The target was a restriction endonuclease from Paeniglutamicibacter gangotriensis.

Target sequence: MMIDVMNLPDWKTSNAGTRIRAALWLASEIGEGGVFTKARLREAFPGVEQIDRRMRDLRKDDWVFSTYAQERSLAVDELRLVKIGGPVWEVGYRSTTTRTVSDRERRDTLARDNFACVFCGIGAGQTYSADPAHSGQLSVTWCGSAGPAGRYVTSCKLCRNPLDGADSSNDAFDAAARLDPAESQVLAQWIAAGYRTPQKLDKAWTLVRLLSKAQRDDLLHRLEPIT

Starting minibinder sequence: GGEELLKYINDVHEDIKDDPDFMNPYDMFEFFIKSIRVFFREYGITDEEEQNQIIQEALQYFKQFMKKEFGFEFSDELLQLLLKQQ

The predicted pose of the binder on its target:
Amino acid sequence: MMIDVMNLPDWKTSNAGTRIRAALWLASEIGEGGVFTKARLREAFPGVEQIDRRMRDLRKDDWVFSTYAQERSLAVDELRLVKIGGPVWEVGYRSTTTRTVSDRERRDTLARDNFACVFCGIGAGQTYSADPAHSGQLSVTWCGSAGPAGRYVTSCKLCRNPLDGADSSNDAFDAAARLDPAESQVLAQWIAAGYRTPQKLDKAWTLVRLLSKAQRDDLLHRLEPIT
Amino acid sequence: GGEELLKYINDVHEDIKDDPDFMNPYDMFEFFIKSIRVFFREYGITDEEEQNQIIQEALQYFKQFMKKEFGFEFSDELLQLLLKQQ
Repeated sequence: MMIDVMNLPDWKTSNAGTRIRAALWLASEIGEGGVFTKARLREAFPGVEQIDRRMRDLRKDDWVFSTYAQERSLAVDELRLVKIGGPVWEVGYRSTTTRTVSDRERRDTLARDNFACVFCGIGAGQTYSADPAHSGQLSVTWCGSAGPAGRYVTSCKLCRNPLDGADSSNDAFDAAARLDPAESQVLAQWIAAGYRTPQKLDKAWTLVRLLSKAQRDDLLHRLEPIT
Repeated sequence: GGEELLKYINDVHEDIKDDPDFMNPYDMFEFFIKSIRVFFREYGITDEEEQNQIIQEALQYFKQFMKKEFGFEFSDELLQLLLKQQ
């Protein structure tokens, strides 16, 4: 969608609500690719409580922002307007965005899943052992097979895109048959739960990621088996 | 004062809990600490001892926030280790 900034309503004098006025300010004063501070946004809308949140609600209309979470070159008080979304100021505009997971459900799911993919166990930013060029990109998405009625689960990009054309029924039974008894018990637990449940090892690994190299080497030495 | 700090901390916590791309609790910690340093700059807090005291108080609010909103428990020992790495 192309936005003609020369024909936008004036964000200062518009009688539209704050959300629409914020969109107009972004489109006219910042532009796609532009960086702005939270302070600059607040100065443009004095006396508007939670202007930051009202601006972020534009995500529901396909507006895209980068924060420090996505773009570490940004300061923590900066945002980038990556993409101008729907022209929310236009008469007859209707959002086409489908319902997304609520913020509460997303947080509850992350907590339940211990910030790791329920299918493979990778954490955000952790590299895959089989493919070190890539790292875990987690999302909270609906999984109809999780539990009796489906639920939101934390999953990485690879696990959300299952192998196309694979006949998984025979492969799954063969893979399960090769497990030792302890592994079989864990797999049964995961099947009953409908997702990979967090294990003590996963929590330990999450904490180990924060150690210095020297600390990791010391821990490894302490963990090495006596043979 | 303290009222200004708490309001600022709550605003930062709202940023963390409503950003769908925060998927790593240690990135949330880094963001929080960097945001507290922005508070020092914006409010002219330059005394190092005062800054350290504010950071220690802020870490207790962050610890409670992470437990309440994300079910993730930072121990005090872990928080101090992470702070040293900043």

All structures and binding effects described here came from computation rather than measurement.

## Design 1

The starting binder, the first template, received D19V+Y26F+F70Y in a loop, helix 2 and helix 3, respectively. It had no reliable pose from which to read contacts. Where these changes were made, predicted affinity slipped. The variant could not be placed reliably either, leaving the decline unexplained.

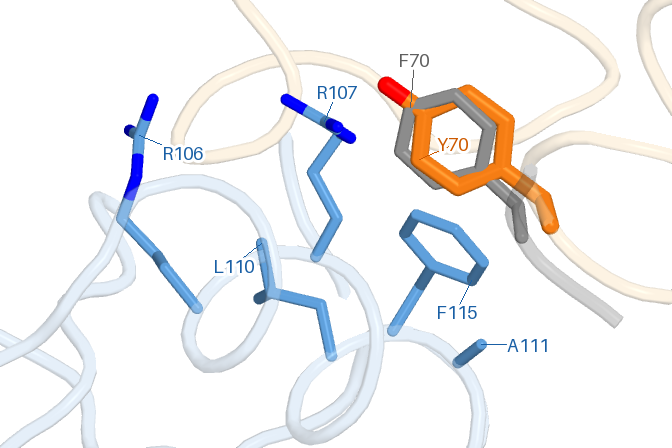
Binder change F70Y near target R107, L110 and F115, with the old side chain in gray, the new one in orange and target residues in blue. Only one of the repeated predictions is pictured each time, with dashes for its possible hydrogen bonds; the description keeps to bonds found in a majority of the models.

## Design 2

E14R+D27Y replaced two acidic binder residues in helices 1 and 2, neither with assignable contacts. In silico, the variant's affinity declined relative to the template. No dependable binding mode emerged to suggest why.

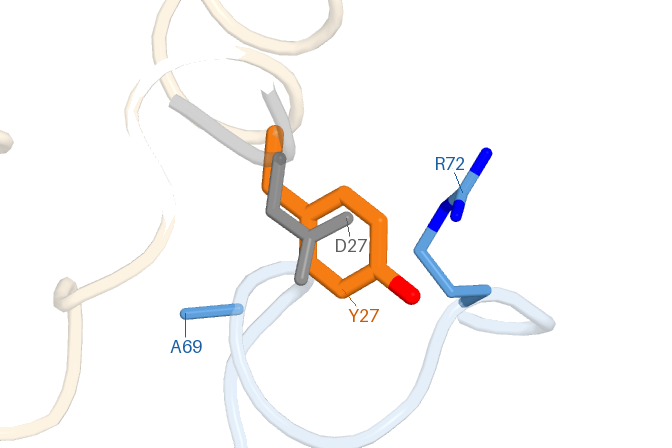
Binder change D27Y beside target A69 and R72.

## Design 3

E69R+Q85L reversed a charge in binder helix 3 and made a helix 4 position hydrophobic; the old residues' partners were unknown. Carrying these changes, the binder formed a weaker predicted interaction than the template did. Its placement remained uncertain.

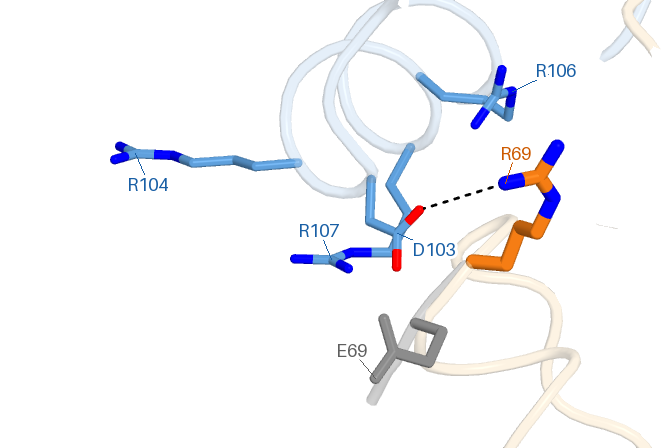
Binder change E69R with target D103, R104, R106 and R107.

## Design 4

D11N+D21G+G71K removed acids from binder helix 1 and the following loop, and added a lysine after helix 3. None of the old residues had defined contacts. Together, the changes strengthened predicted binding, and this design became the template.

A credible pose now appeared, in which binder K71 formed a salt bridge with target D108. Binder N11 grazed target Q50, and G21 grazed target A69 and Q70. The new charge pair and glycine's backbone freedom may both have helped, but their effects were not separated.

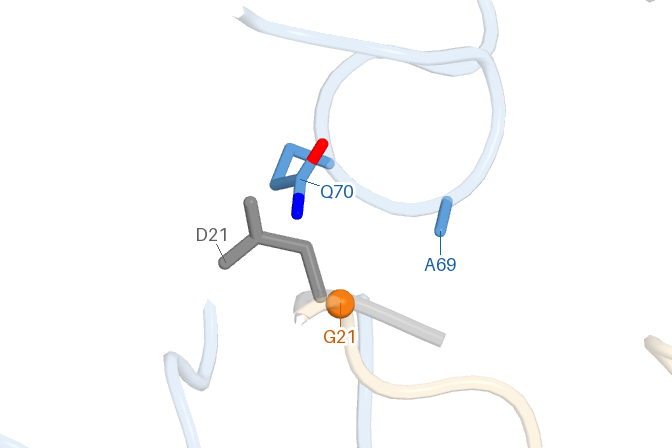
Binder change D21G beside target A69 and Q70.

## Design 5

P25S+D27Q altered binder helix 2, where P25 rested against target F115 and D27 paired with target R72. With these changes, computed affinity fell. The pose became uncertain, plausibly because a nonpolar contact and a complementary charge were given up together.

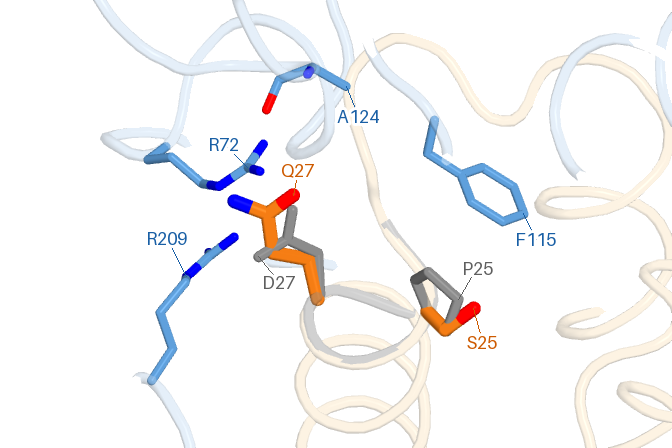
Binder changes P25S+D27Q, laid onto the template's pose, near target R72 and F115.

## Design 6

D18S+M23T changed binder D18, in helix 1 near the like-charged target D103, and loop residue M23, which lay against target A69. The variant's modelled affinity improved greatly over the template, which it replaced.

Binder S18 only skimmed target R56, R59, D103 and R106, while T23 packed against target L110 and L138. Binder N11 gained hydrogen bonds to target D52 and R56, and the F22 backbone gained one to target R106. Binder E14 lost its salt bridge to target R53, but D15 escaped the like charge of target D52. Relief of repulsion and a compact loop residue may have let the binder seat better.

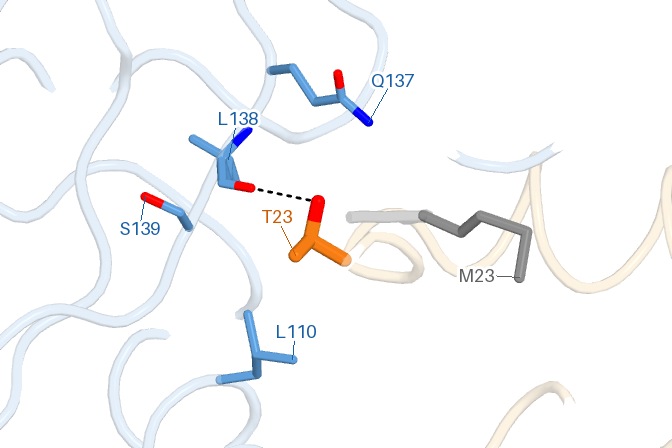
Binder change M23T near target L110 and L138, with the old binder laid onto the new pose.

## Design 7

N11A+F70Y+F72L removed the binder amide bonded to target D52 and R56, and altered two phenylalanines on target F115, of which F70 also touched target R107. The resulting interaction was predicted to be weaker than the template's.

Binder A11 had no stable partner, whereas Y70 and L72 retained the old packing partners and L72 added target L210. Backbone hydrogen bonds rearranged, and the salt bridge to target D108 disappeared. The added packing apparently did not repay the lost polar contacts.

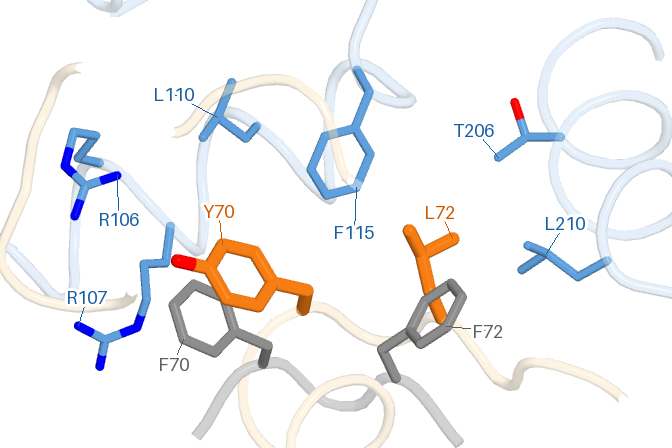
Binder changes F70Y+F72L with target R107, F115 and L210.

## Design 8

T23Y+E42Q enlarged the binder loop residue on target L110 and L138, and neutralized the helix 2 acid paired with target R42. These changes greatly weakened predicted binding.

Binder Y23 additionally reached target A124 and Q137, but Q42 made no lasting contact, and binder N11 and K71 lost their hydrogen bonds and salt bridge, respectively. The bulky ring may have shifted the binder, compounding the loss of the charge pair.

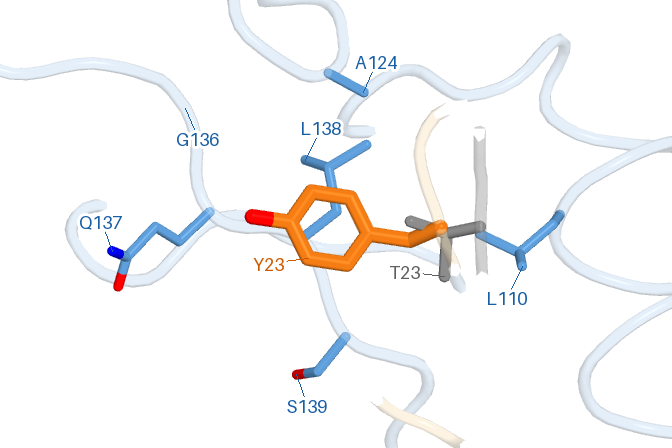
Binder change T23Y among target L110, A124, Q137 and L138.

## Design 9

D15Q+G21Q+T23F affected binder D15, which bridged from helix 1 to target K38 and R56, and two loop residues: G21 near target A69 and Q70, and T23 on target L110 and L138. Where these changes were made, predicted affinity dropped sharply. No reliable pose remained; lost charge pairing and loop crowding were both possible causes.

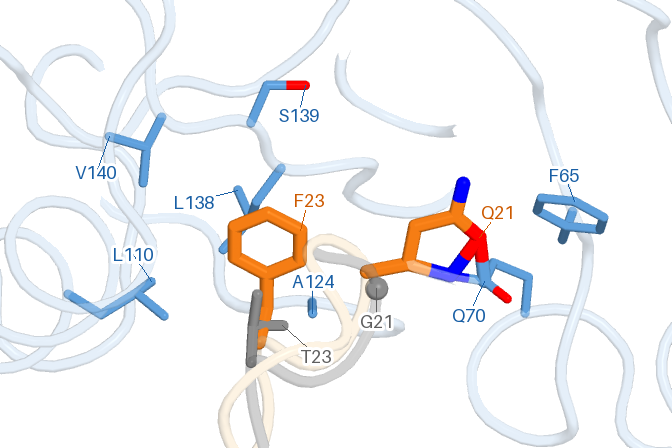
Binder changes G21Q+T23F near target Q70, L110 and L138.

## Design 10

K34I+K71L replaced two binder lysines. K34, in helix 2, hydrogen-bonded to target Y68 and touched V76; K71 paired with target D108 and touched A111. In silico, affinity declined steeply relative to the template.

Binder I34 still packed against target Y68 and V76, and L71 against target A111, but neither side chain could supply lysine's polar bonds, which probably mattered. The binder's N11 hydrogen bonds and E42 salt bridge also vanished.

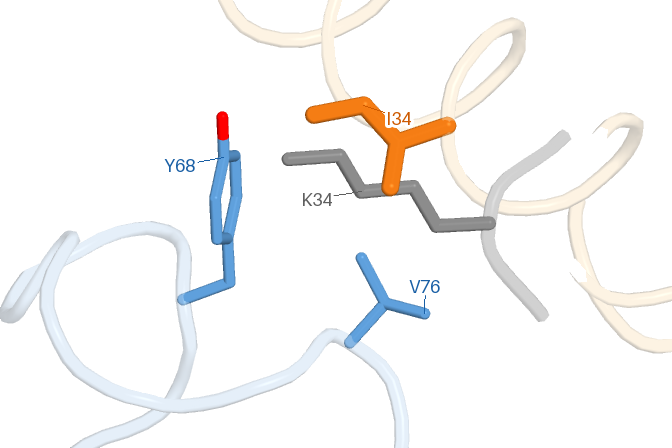
Binder change K34I beside target Y68 and V76.

## Design 11

P20E+F22P moved a proline along the binder loop. P20 had brushed target R106, while F22 lay on target A69 and bonded through its backbone to target R106. Carrying these changes, the binder formed a far weaker computed interaction than the template did. Its pose was unresolved. Proline restricts the backbone and lacks an amide hydrogen, so relocating it may have distorted the loop.

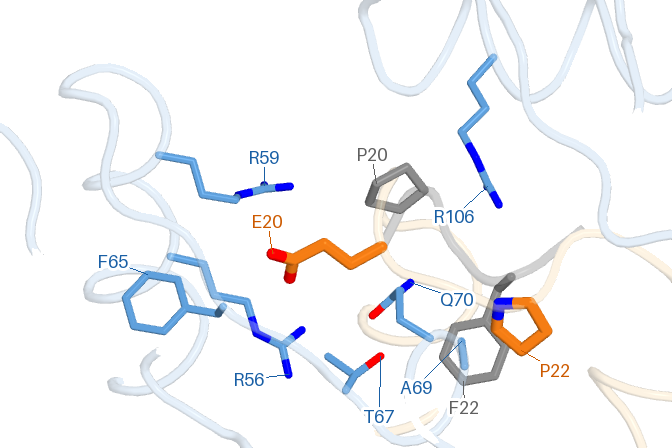
Binder changes P20E+F22P near target A69, Q70 and R106.

## Design 12

G21M+E42T+E69A replaced the binder glycine near target A69 and Q70, along with two acids: E42, paired with target R42, and E69, paired with target R107. The combination severely weakened modelled binding. The binder could no longer be placed with confidence, perhaps through loss of both salt bridges or added bulk in the loop.

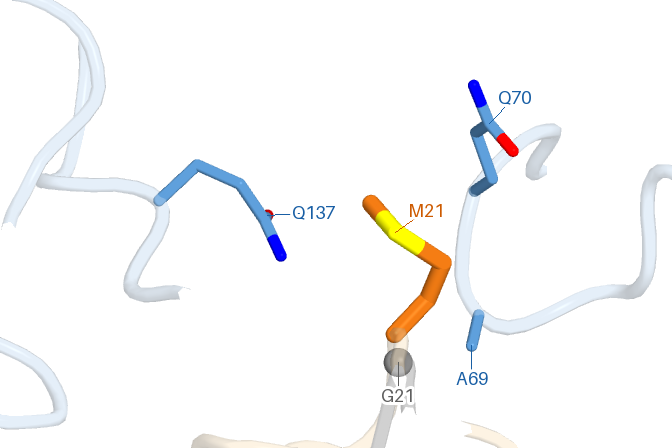
Binder change G21M with target A69, Q70 and Q137.

## Design 13

K17A+F70W+L81Q spanned binder helices 1, 3 and 4. K17 lay against target R107 and made a backbone hydrogen bond to target R106, F70 contacted target R107 and F115, and L81 had no consistent partner. With these changes, predicted affinity climbed substantially, and the design became the template.

Binder W70 kept both partners and added target L110. The binder's A17 backbone bonded to both target R106 and R107, while Q81 only grazed target Q215. Binder E14 gained salt bridges to target R53 and R56, although F22 lost its backbone bond. Tryptophan's larger ring plausibly covered the nonpolar patch better, but it was not tested alone.

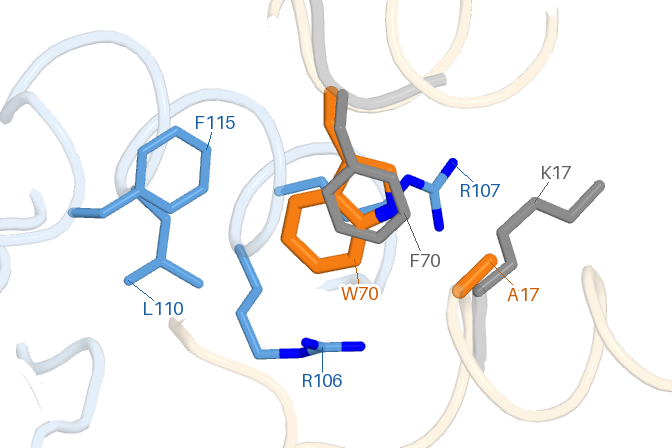
Binder changes K17A+F70W with target R106, R107, L110 and F115.

## Design 14

N11E+G21N changed the binder amide bonded to target D52 and R56, and the glycine beside target A69 and Q70. The variant's computed affinity fell far below the template's.

Binder E11 found no stable partner, and N21 lightly touched target L138 and S139. Binder E14 lost its bridge to target R56, E42 its bridge to target R42, and W70 its contact with target L110. Target D52 may have repelled the new acid, and the loop may have needed glycine's flexibility.

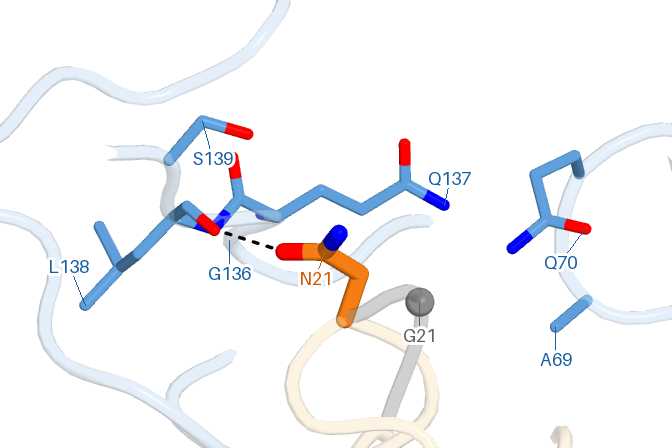
Binder change G21N near target A69, Q70, L138 and S139.

## Design 15

E14K+E30I+Q85E altered binder E14, paired with target R53 and R56; E30, bonded from helix 2 to target Y68 and R72; and Q85, which skimmed target L210 and S212. This binder's predicted interaction was much weaker than the template's.

Binder K14, I30 and E85 made only glancing contacts, with target Q50, Y68 and S212, respectively, and binder N11 lost its hydrogen bonds. Depriving the target's arginines of acidic partners, and introducing a positive charge nearby, was the likely cost.

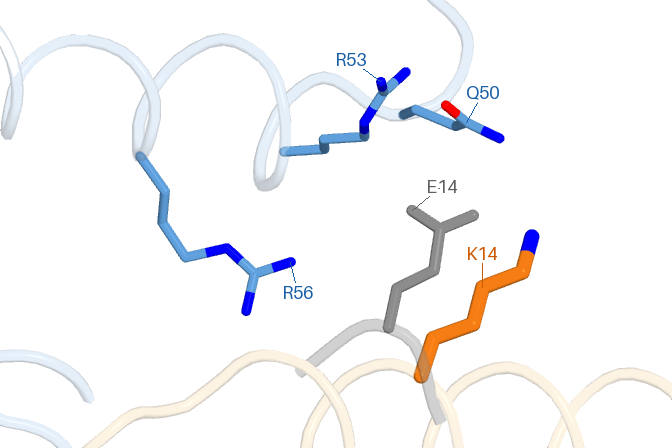
Binder change E14K with target Q50, R53 and R56.

## Design 16

Y26N+E30M+F31W reworked binder helix 2, where Y26 contacted target T206 and L210, E30 engaged target Y68 and R72, and F31 lay on target Y68 and V76. These changes weakened predicted binding.

Binder N26 kept only target L210, M30 had no persistent contact, and W31 added target T67. The larger ring apparently could not offset the loss of the glutamate's bonds and the tyrosine's packing.

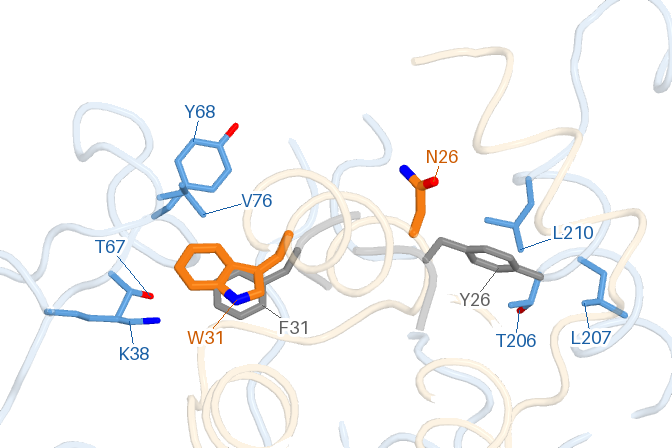
Binder changes Y26N+F31W with target T67, Y68, V76, T206 and L210.

## Design 17

E14D+P20E+E42D shortened two binder acids, E14 (paired with target R53 and R56) and E42 (paired with target R42, near target D77), and replaced the proline grazing target R59 and R106. Where these changes were made, modelled affinity slipped.

Binder D14 bridged only to target R53, and D42 lost target R42 while remaining near the like-charged D77. Binder E20 brushed target Q70 and R106, and N11 again lost its hydrogen bonds. Aspartate preserved the charge but probably lacked the reach.

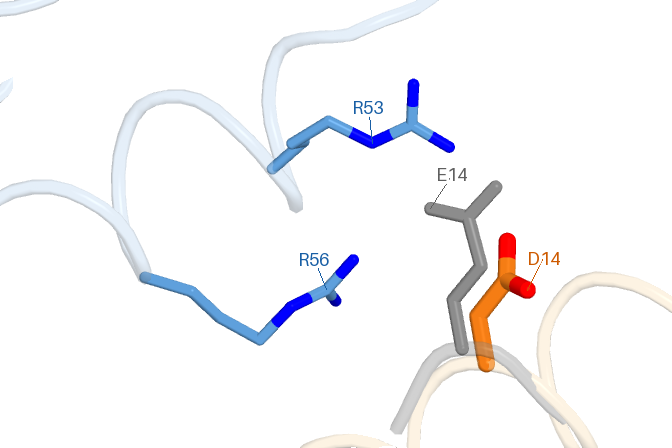
Binder change E14D beside target R53 and R56.

## What the predictions favored

Design 13 was the best overall, with far stronger predicted binding than the start and a confidently modelled interface. It carried D11N+K17A+D18S+D21G+M23T+F70W+G71K+L81Q.

Final sequence: GGEELLKYINNVHEDIASDPGFTNPYDMFEFFIKSIRVFFREYGITDEEEQNQIIQEALQYFKQFMKKEWKFEFSDELLQQLLKQQ

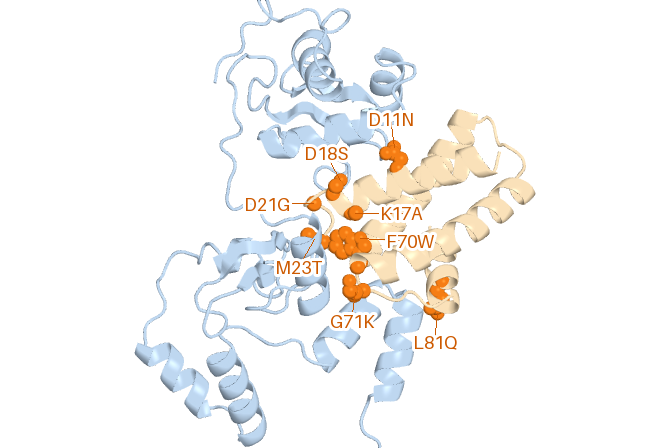
The final complex, with the target in pale blue, the binder in pale orange and side chains differing from the start as orange spheres.

Because changes always came in groups, preferences at single positions remained inferences. The predictions favored binder acids facing the target's basic residues: E14 for R53 and R56, D15 for K38 and R56, D27 and E30 for R72, E42 for R42, and E69 for R107. Conversely, binder R41 and K71 complemented target D77 and D108. A neutral amide at binder position 11 suited the oppositely charged target D52 and R56, and binder K34 offered target Y68 both packing and a hydrogen bond.

The favored packing placed binder P25, W70 and F72 on target F115, binder Y26 and L82 on target L210, and binder F31 on target Y68 and V76. Around the loop after binder helix 1, the models preferred small, uncharged residues at 17, 18, 21 and 23. They argued against enlarging G21 or T23, moving the loop's proline, placing acids at 11 or 18, shortening the glutamates at 14 and 42, and trading salt bridges for hydrophobic contact.